# Designing a nanobody against a Streptomyces winged helix-turn-helix protein

The surface this nanobody covers is mostly helical and mixes nonpolar patches with charged side chains. It belongs to a winged helix-turn-helix domain-containing protein from Streptomyces. All structures here are computed models of target and binder together, so every binding outcome is a prediction and none is a measurement.

Target sequence: MRSDGLMRLLGRTRASVLTQVARHRTQTTSDVANATGITLPSASYQLGVLRDGGLVASRRAGQYVQHSLTALGHRLLDADTGDAIGFRRDTEALV

Starting nanobody: EVQLVESGGGQVETGGSLRLSCQASGSDFEDYTMAWFRQRPGKEREFVATIYMVSQSKTYGSSVKGRFTISRDNAKSTVYLQMNSLKPEDTAVYYCYAKSVFESSWGQGTQVTVSS

Co-folded model of the target and the binder:
């Protein structure tokens, strides 16, 4: 079985949105849409799903809604990209 | 696609120090957890150190902990491995490794030789 972990679980678009939110402490919905190359409604939807899943938090800051990772979002990204490195065994023998 | 180029390898005496660098290009460096691996003669590639993309916490292989330090400079898209108190057993090809949610990539490696 091939494992791209988090990308396969979330799908490419949602994973891109999550990674974009991780880049900066706060981002607006428009920032996310522009950076990931998706429409504003799609970005709003993806952020909503991530928020419902506990990975993204959103706060109103004046005229804008700003998005950031939760503690769970931080740990999930680090786990997906990092923990397999520290515990990597040669899994190619299992294929 | 991220491209990784290691440098800083060479020959050094037992007890000496070296600093390895790995320059990343072609993608956003901040999206990657960075690691070093090494392959000693006749052995499998083994984990050396990791620095995580979000927390930037660090982990080390037991044989190098306390002697090696991983660090990163996101402005320069570079990860480093400071190797102190080198031993002949540290002789290996050292590989830079990068992992994002979407992809992973290996550098070509740099040779470190520790003479007794």
């Amino acid at each position: 079985m091939r494992s791209d972990g988090l990308m396969r679980l979330l799908g490419r678009t949602r994973a891109s949105v999550l990674t974009q939110v991780a880049r900066h402490r706060t981002q607006t919905t428009s920032d996310v849409a522009n950076a990931t190359g998706i429409t504003l409604p799609s970005a709003s939807y993806q952020l909503g799903v991530l928020r419902d899943g506990g990975l993204v938090a959103s706060r109103r800051a004046g005229q804008y809604v700003q998005h950031s990772l939760t503690a769970l979002g931080h740990r999930l990204l680090d786990a997906d990209t990092g923990d397999a490195i520290g515990f990597r065994r040669d899994t190619e023998a299992l294929v | 696609e991220v491209q990784l180029v290691e440098s800083g390898g060479g020959q050094v005496e037992t007890g000496g120090s070296l600093r390895l660098s790995c320059q990343a290009s072609g993608s956003d460096f901040e999206d990657y957890t960075m690691a070093w691996f090494r392959q000693r003669p006749g052995k499998e590639r083994e984990f050396v150190a990791t620095i995580y993309m979000v927390s930037q916490s660090k982990t080390y292989g037991s044989s190098v902990k306390g002697r090696f330090t991983i660090s990163r400079d996101n402005a320069k898209s570079t990860v480093y491995l400071q190797m102190n108190s080198l031993k002949p057993e540290d002789t290996a090809v050292y590989y830079c490794y990068a992992k994002s949610v979407f992809e992973s990539s290996w550098g070509q490696g740099t040779q470190v030789t520790v003479s007794s």

Numbering runs sequentially along each chain, without an antibody scheme. At the start, the binder's CDR1 loop lies against target Thr19, Arg23 and Thr81, and CDR2 against the stretch from His74 to Gly82. CDR3 reaches target residues from Leu6 to Ser16 and, with the framework, meets Ile85. Each candidate makes substitutions in the working design, the best binder so far.

Candidate 1. Compared with the working design, D31V+K99H produces looser predicted binding. In CDR1, Val31 still touches target Thr19 but cannot form aspartate's salt bridge to Arg23. In CDR3, His99 keeps lysine's contact with target Thr81, adds Ala84 and hydrogen-bonds to Asp80. The pose shifts, and binder Glu30 picks up a salt bridge to Arg23, but these gains apparently do not cover the losses.

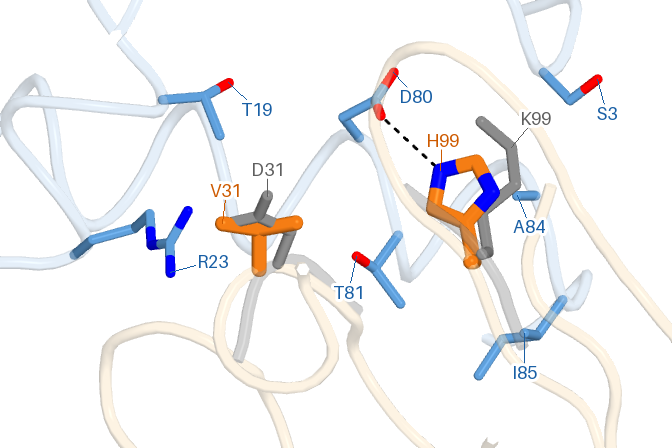
D31V and K99H near target Thr19, Arg23, Asp80 and Thr81, with old side chains gray, new ones orange and target residues blue. Here and below, any dashes link polar atoms that lie close in one sampled model; the text goes by what most predictions agree on, which may be fewer bonds.

Candidate 2. For D31S+Y52R, the predicted change in binding is a decrease. Ser31 only grazes target Thr19 and Arg23, so the salt bridge is lost again. In CDR2, Tyr52 rests on target Asp78 and Gly82, whereas Arg52 keeps Asp78, leaves Gly82 and pairs with Asp83. Either substitution could be responsible.

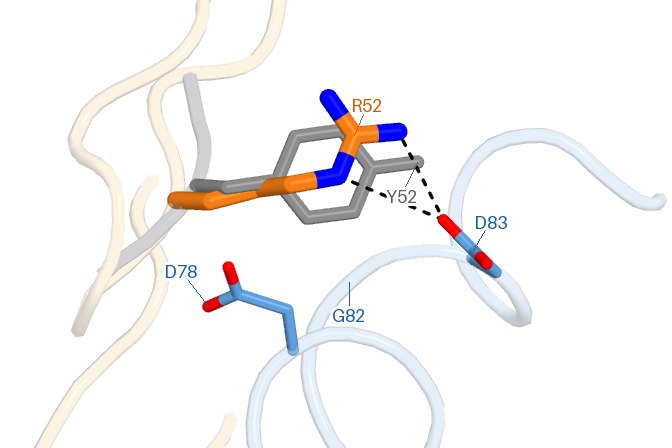
Y52R beside target Asp78, Gly82 and Asp83.

Candidate 3. Given D28L+E30S, the binder is predicted to bind the target more readily. In CDR1, Leu28 gives up aspartate's salt bridge to target Arg23 but still lies against that side chain, whose hydrocarbon stem can suit a nonpolar neighbor. Glu30 only brushed Arg23, and Ser30 has no stable contact. Neither acid seems essential, though the credit cannot be divided. Both substitutions enter the working design.

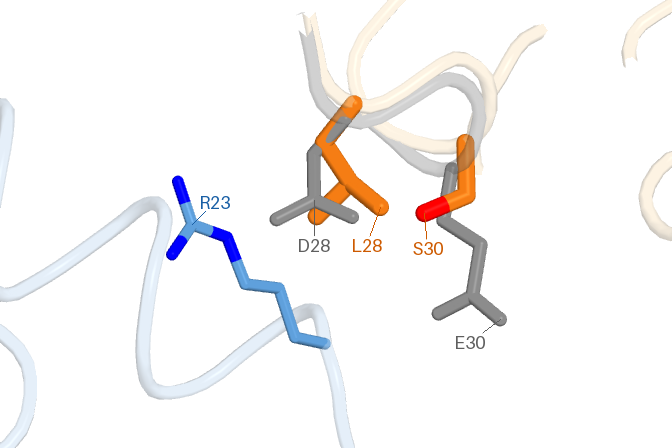
D28L and E30S near target Arg23.

Candidate 4. With S100A in place, the modeled binder falls far short of the working design. Serine and alanine alike barely reach target Thr81 from this CDR3 position, so direct contacts do not explain the result. The pose shifts and framework Phe37 loses target Arg88. Perhaps the serine helps shape the loop.

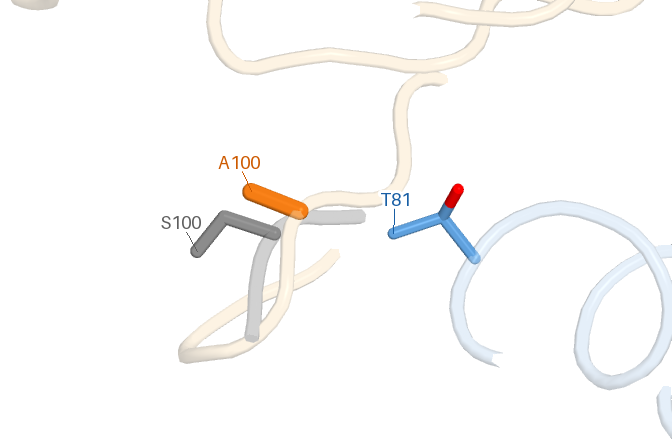
S100A beside target Thr81.

Candidate 5. Carrying D31E+T59S, the binder is expected to bind worse than the working design. Glu31 keeps the negative charge but touches target Arg23 without a salt bridge, suggesting that side-chain length matters too. In CDR2, Ser59 loses threonine's marginal contact with target Arg89. Binder Phe47 and Thr50 also come away from target Ile85.

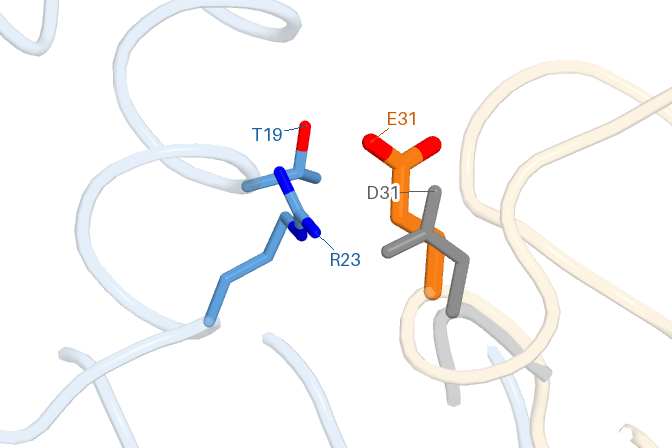
D31E near target Thr19 and Arg23.

Candidate 6. The predicted effect of T33N+F102W on binding is a large reduction. In the working design, CDR1 Thr33 hydrogen-bonds to target Thr81, and CDR3 Phe102 sits against target Met7, Ala15 and Ser16. The candidate has no reliable pose, so its contacts cannot be read. Both replacements are larger, and either might crowd its site.

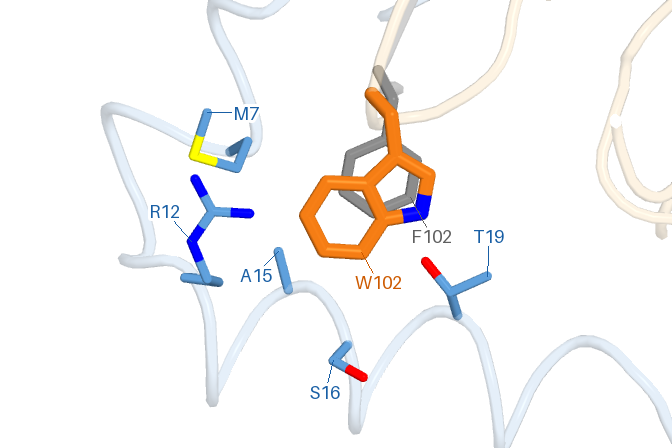
F102W among target Met7, Arg12, Ala15 and Ser16.

Candidate 7. S100L+V101Y produces much looser predicted binding than the working design. In CDR3, Ser100 hardly meets the target, while Val101 makes nonpolar contact with target Leu6 and Met7. No dependable arrangement emerges for the new pair. Tyrosine may be too bulky there, but losing Ser100 was already costly by itself.

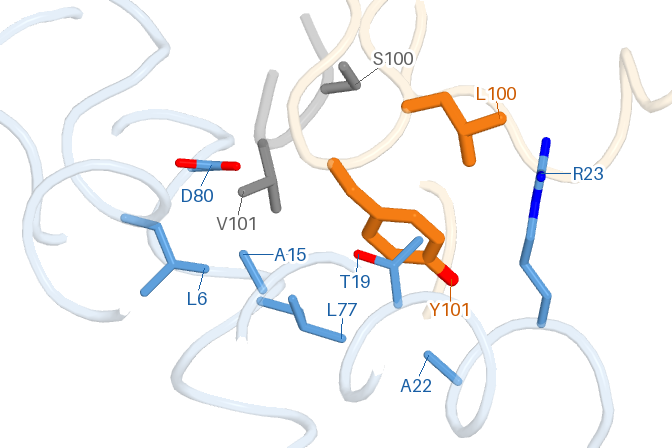
S100L and V101Y near target Leu6, Thr19 and Leu77.

Candidate 8. Y52N brings a decrease in predicted binding. Asn52 retains target Asp78 but, like arginine earlier, loses Gly82. Glycine has no side chain and leaves backbone exposed for a flat ring to cover. This single substitution suggests that such cover is useful.

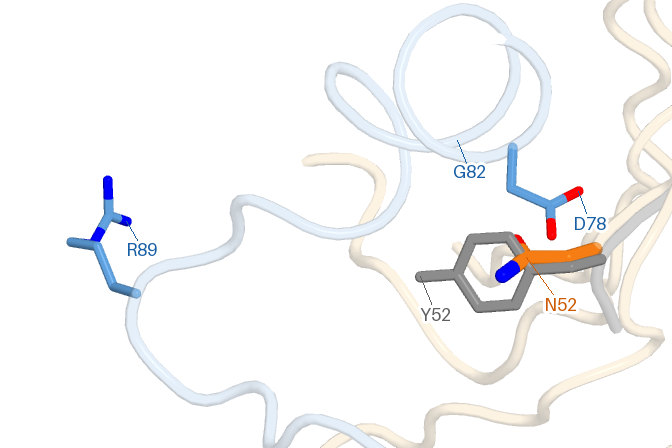
Y52N beside target Asp78 and Gly82.

Candidate 9. With S55M+Y97D, the binder is predicted to engage the target far less readily. In CDR2, Met55 keeps the backbone hydrogen bond to target Asp78 and touches His74, but loses the bond made by serine's hydroxyl. In CDR3, Asp97 abandons tyrosine's contact with target Ile85, a nonpolar residue ill suited to a charged partner. The pose shifts, and either loss could contribute.

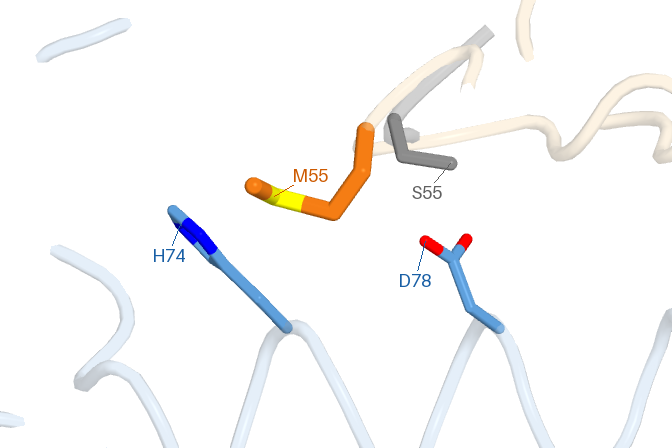
S55M near target His74 and Asp78.

Candidate 10. With D31W+V54R in place, the binder underperforms the working design by a wide margin in the predictions. The pair removes Asp31's salt bridge to target Arg23 and replaces CDR2 Val54, which nestles against target His74, Leu77 and Asp78. The model cannot place this candidate with confidence. Lost charge pairing at 31 and a new charge in the partly nonpolar site at 54 are both plausible causes.

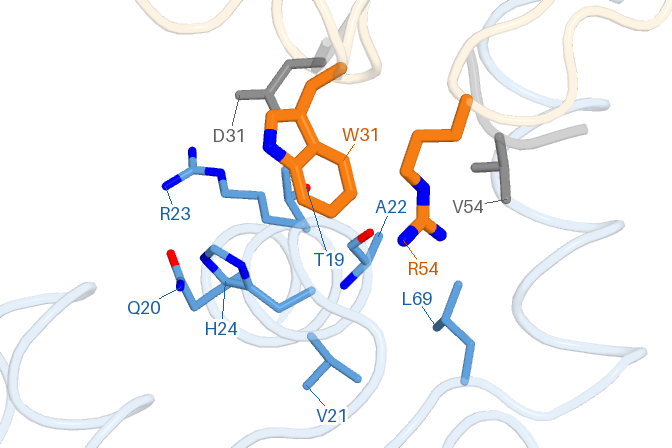
D31W and V54R laid onto the working design's pose, near target Thr19, Ala22, Arg23 and Leu69.

Candidate 11. Carrying D31Y+F102L, the binder is computed to bind far worse than the working design. Tyr31 touches target Thr19 and Arg23 and hydrogen-bonds to Gln20, but forms no salt bridge. Leu102 keeps only target Ser16, losing the ring's contacts with Met7 and Ala15, and the pose shifts.

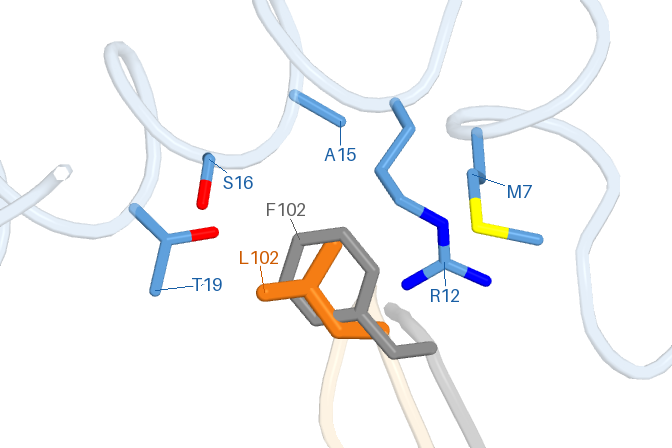
F102L among target Met7, Arg12, Ala15 and Ser16.

Candidate 12. The effect of D31Y alone is a large reduction in predicted binding. Tyr31 makes the same contacts as in the previous candidate, and they apparently cannot replace the salt bridge to target Arg23. Since this substitution suffices for a large loss, the cost of F102L remains unknown.

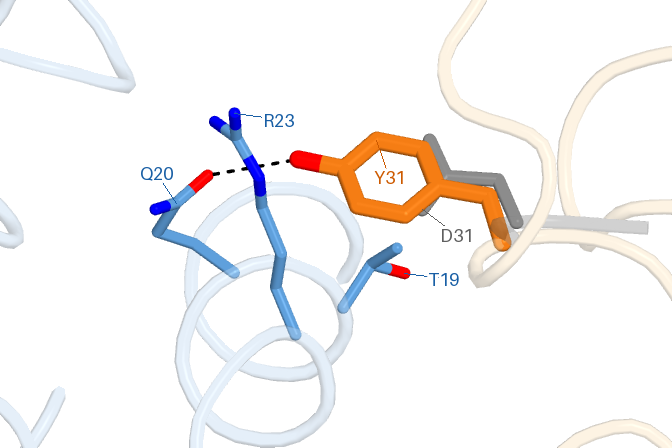
D31Y beside target Thr19, Gln20 and Arg23.

Candidate 13. T33Y+K99N gives much looser predicted binding than the working design. Binder Thr33 and Lys99 both lie against target Thr81, and replacing them leaves no trustworthy pose. A tyrosine ring may not fit where threonine sits, although the shorter Asn99 could also be responsible.

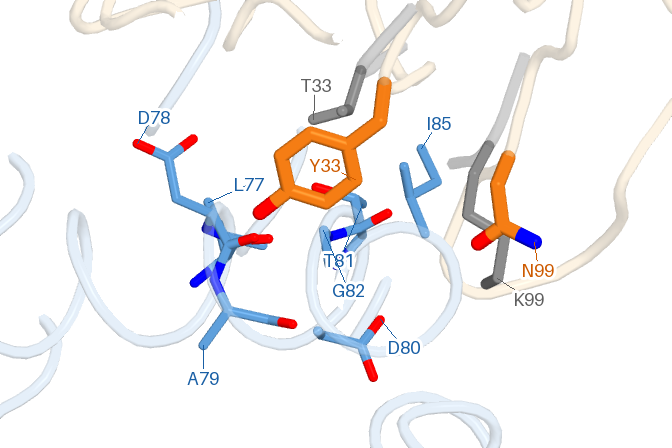
T33Y and K99N laid onto the working design's pose, near target Asp80, Thr81, Gly82 and Ile85.

Candidate 14. For M53E, the predicted change in binding is a large decrease. In CDR2, Met53 rests on target Thr81, while the glutamate variant has no well-defined pose. A likely reason is that a negative charge replaces a nonpolar contact close to target Asp78.

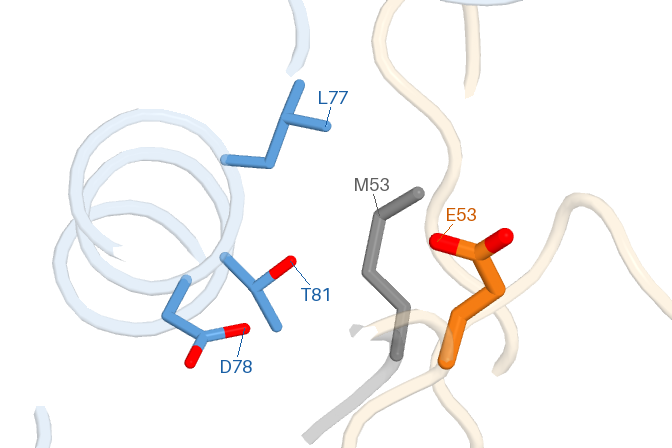
M53E near target Leu77, Asp78 and Thr81.

Candidate 15. Given L28F+T33S, the binder is now expected to bind the target more readily. Phe28 stays against target Arg23, offering it an aromatic face. Ser33 preserves threonine's contact and hydrogen bond with target Thr81 using a smaller side chain, and binder Lys99 gains target Ile85. Either substitution may supply the gain, and both are carried forward.

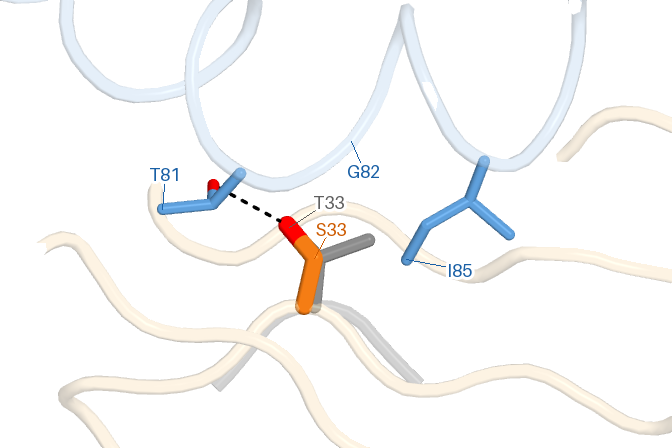
T33S beside target Thr81, Gly82 and Ile85.

Candidate 16. With Y52F+V54Y in place, the binder roughly matches the working design in predicted binding. Phe52 still covers target Asp78 and Gly82, but lacks the hydrogen bond that tyrosine now makes to Asp83. Tyr54 keeps target His74 and the backbone bond to Asp78 while losing Leu77. The result fits a preference for a ring at 52, though opposing effects could cancel. The working design is unchanged.

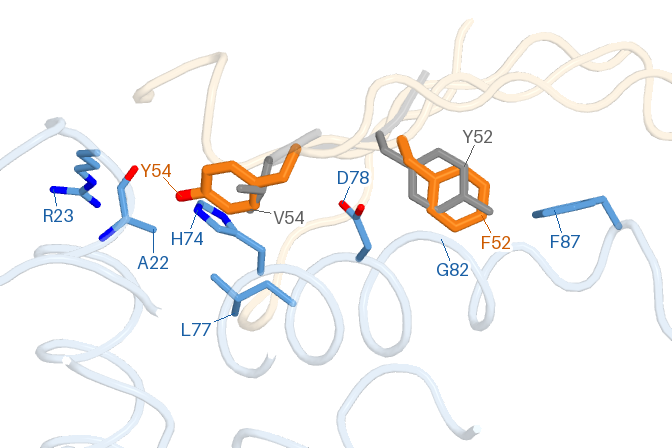
Y52F and V54Y near target His74, Leu77, Asp78 and Gly82.

Candidate 17. Carrying V54L, the binder is predicted to bind better than the working design. Leu54 keeps target His74, Leu77 and the backbone bond to Asp78, and extends to Ala22. Although Leu54 no longer lies against Asp78 and binder Ser55 loses His74, the longer aliphatic chain probably fills this site better. The substitution is kept.

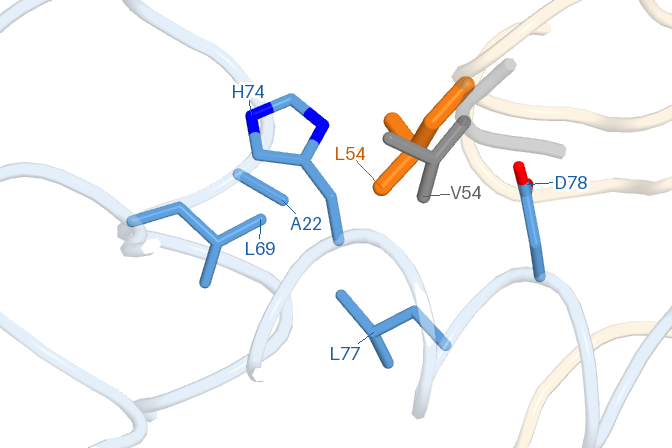
V54L among target Ala22, Leu69, His74, Leu77 and Asp78.

The best design overall is candidate 17, which differs from the start by D28F+E30S+T33S+V54L. Its modeled interface is confident, and its predicted binding is far better than that of the starting nanobody.

Final nanobody: EVQLVESGGGQVETGGSLRLSCQASGSFFSDYSMAWFRQRPGKEREFVATIYMLSQSKTYGSSVKGRFTISRDNAKSTVYLQMNSLKPEDTAVYYCYAKSVFESSWGQGTQVTVSS

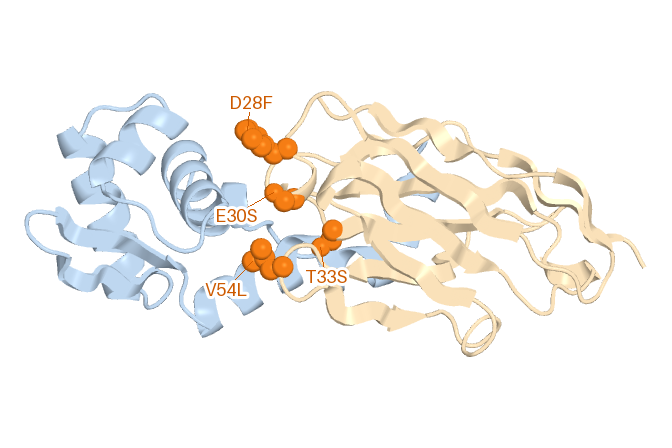
The final complex, with the target pale blue, the binder pale orange and side chains that differ from the start as orange spheres.

What does this target want from a binder? At target Arg23, the predictions favor aspartate at binder position 31 for a salt bridge, with a nonpolar or aromatic neighbor at 28. Along target His74 to Asp83, they favor an aromatic ring at 52, methionine at 53 and leucine at 54. Small hydroxyl side chains at 33 and 55 hydrogen-bond to target Thr81 and Asp78, respectively. The favored designs also keep binder Phe37, Phe47 and Tyr97 around target Ile85, and binder Val101 and Phe102 on the patch around target Met7, though none of these was tested alone.

The clearest changes to avoid, according to the predictions, are tyrosine at 31, asparagine at 52, glutamate at 53 and alanine at 100, where serine matters despite scant contact. Larger side chains at 33, 101 or 102 and charges at 54 or 97 are also disfavored, with less certainty because each came with a second substitution.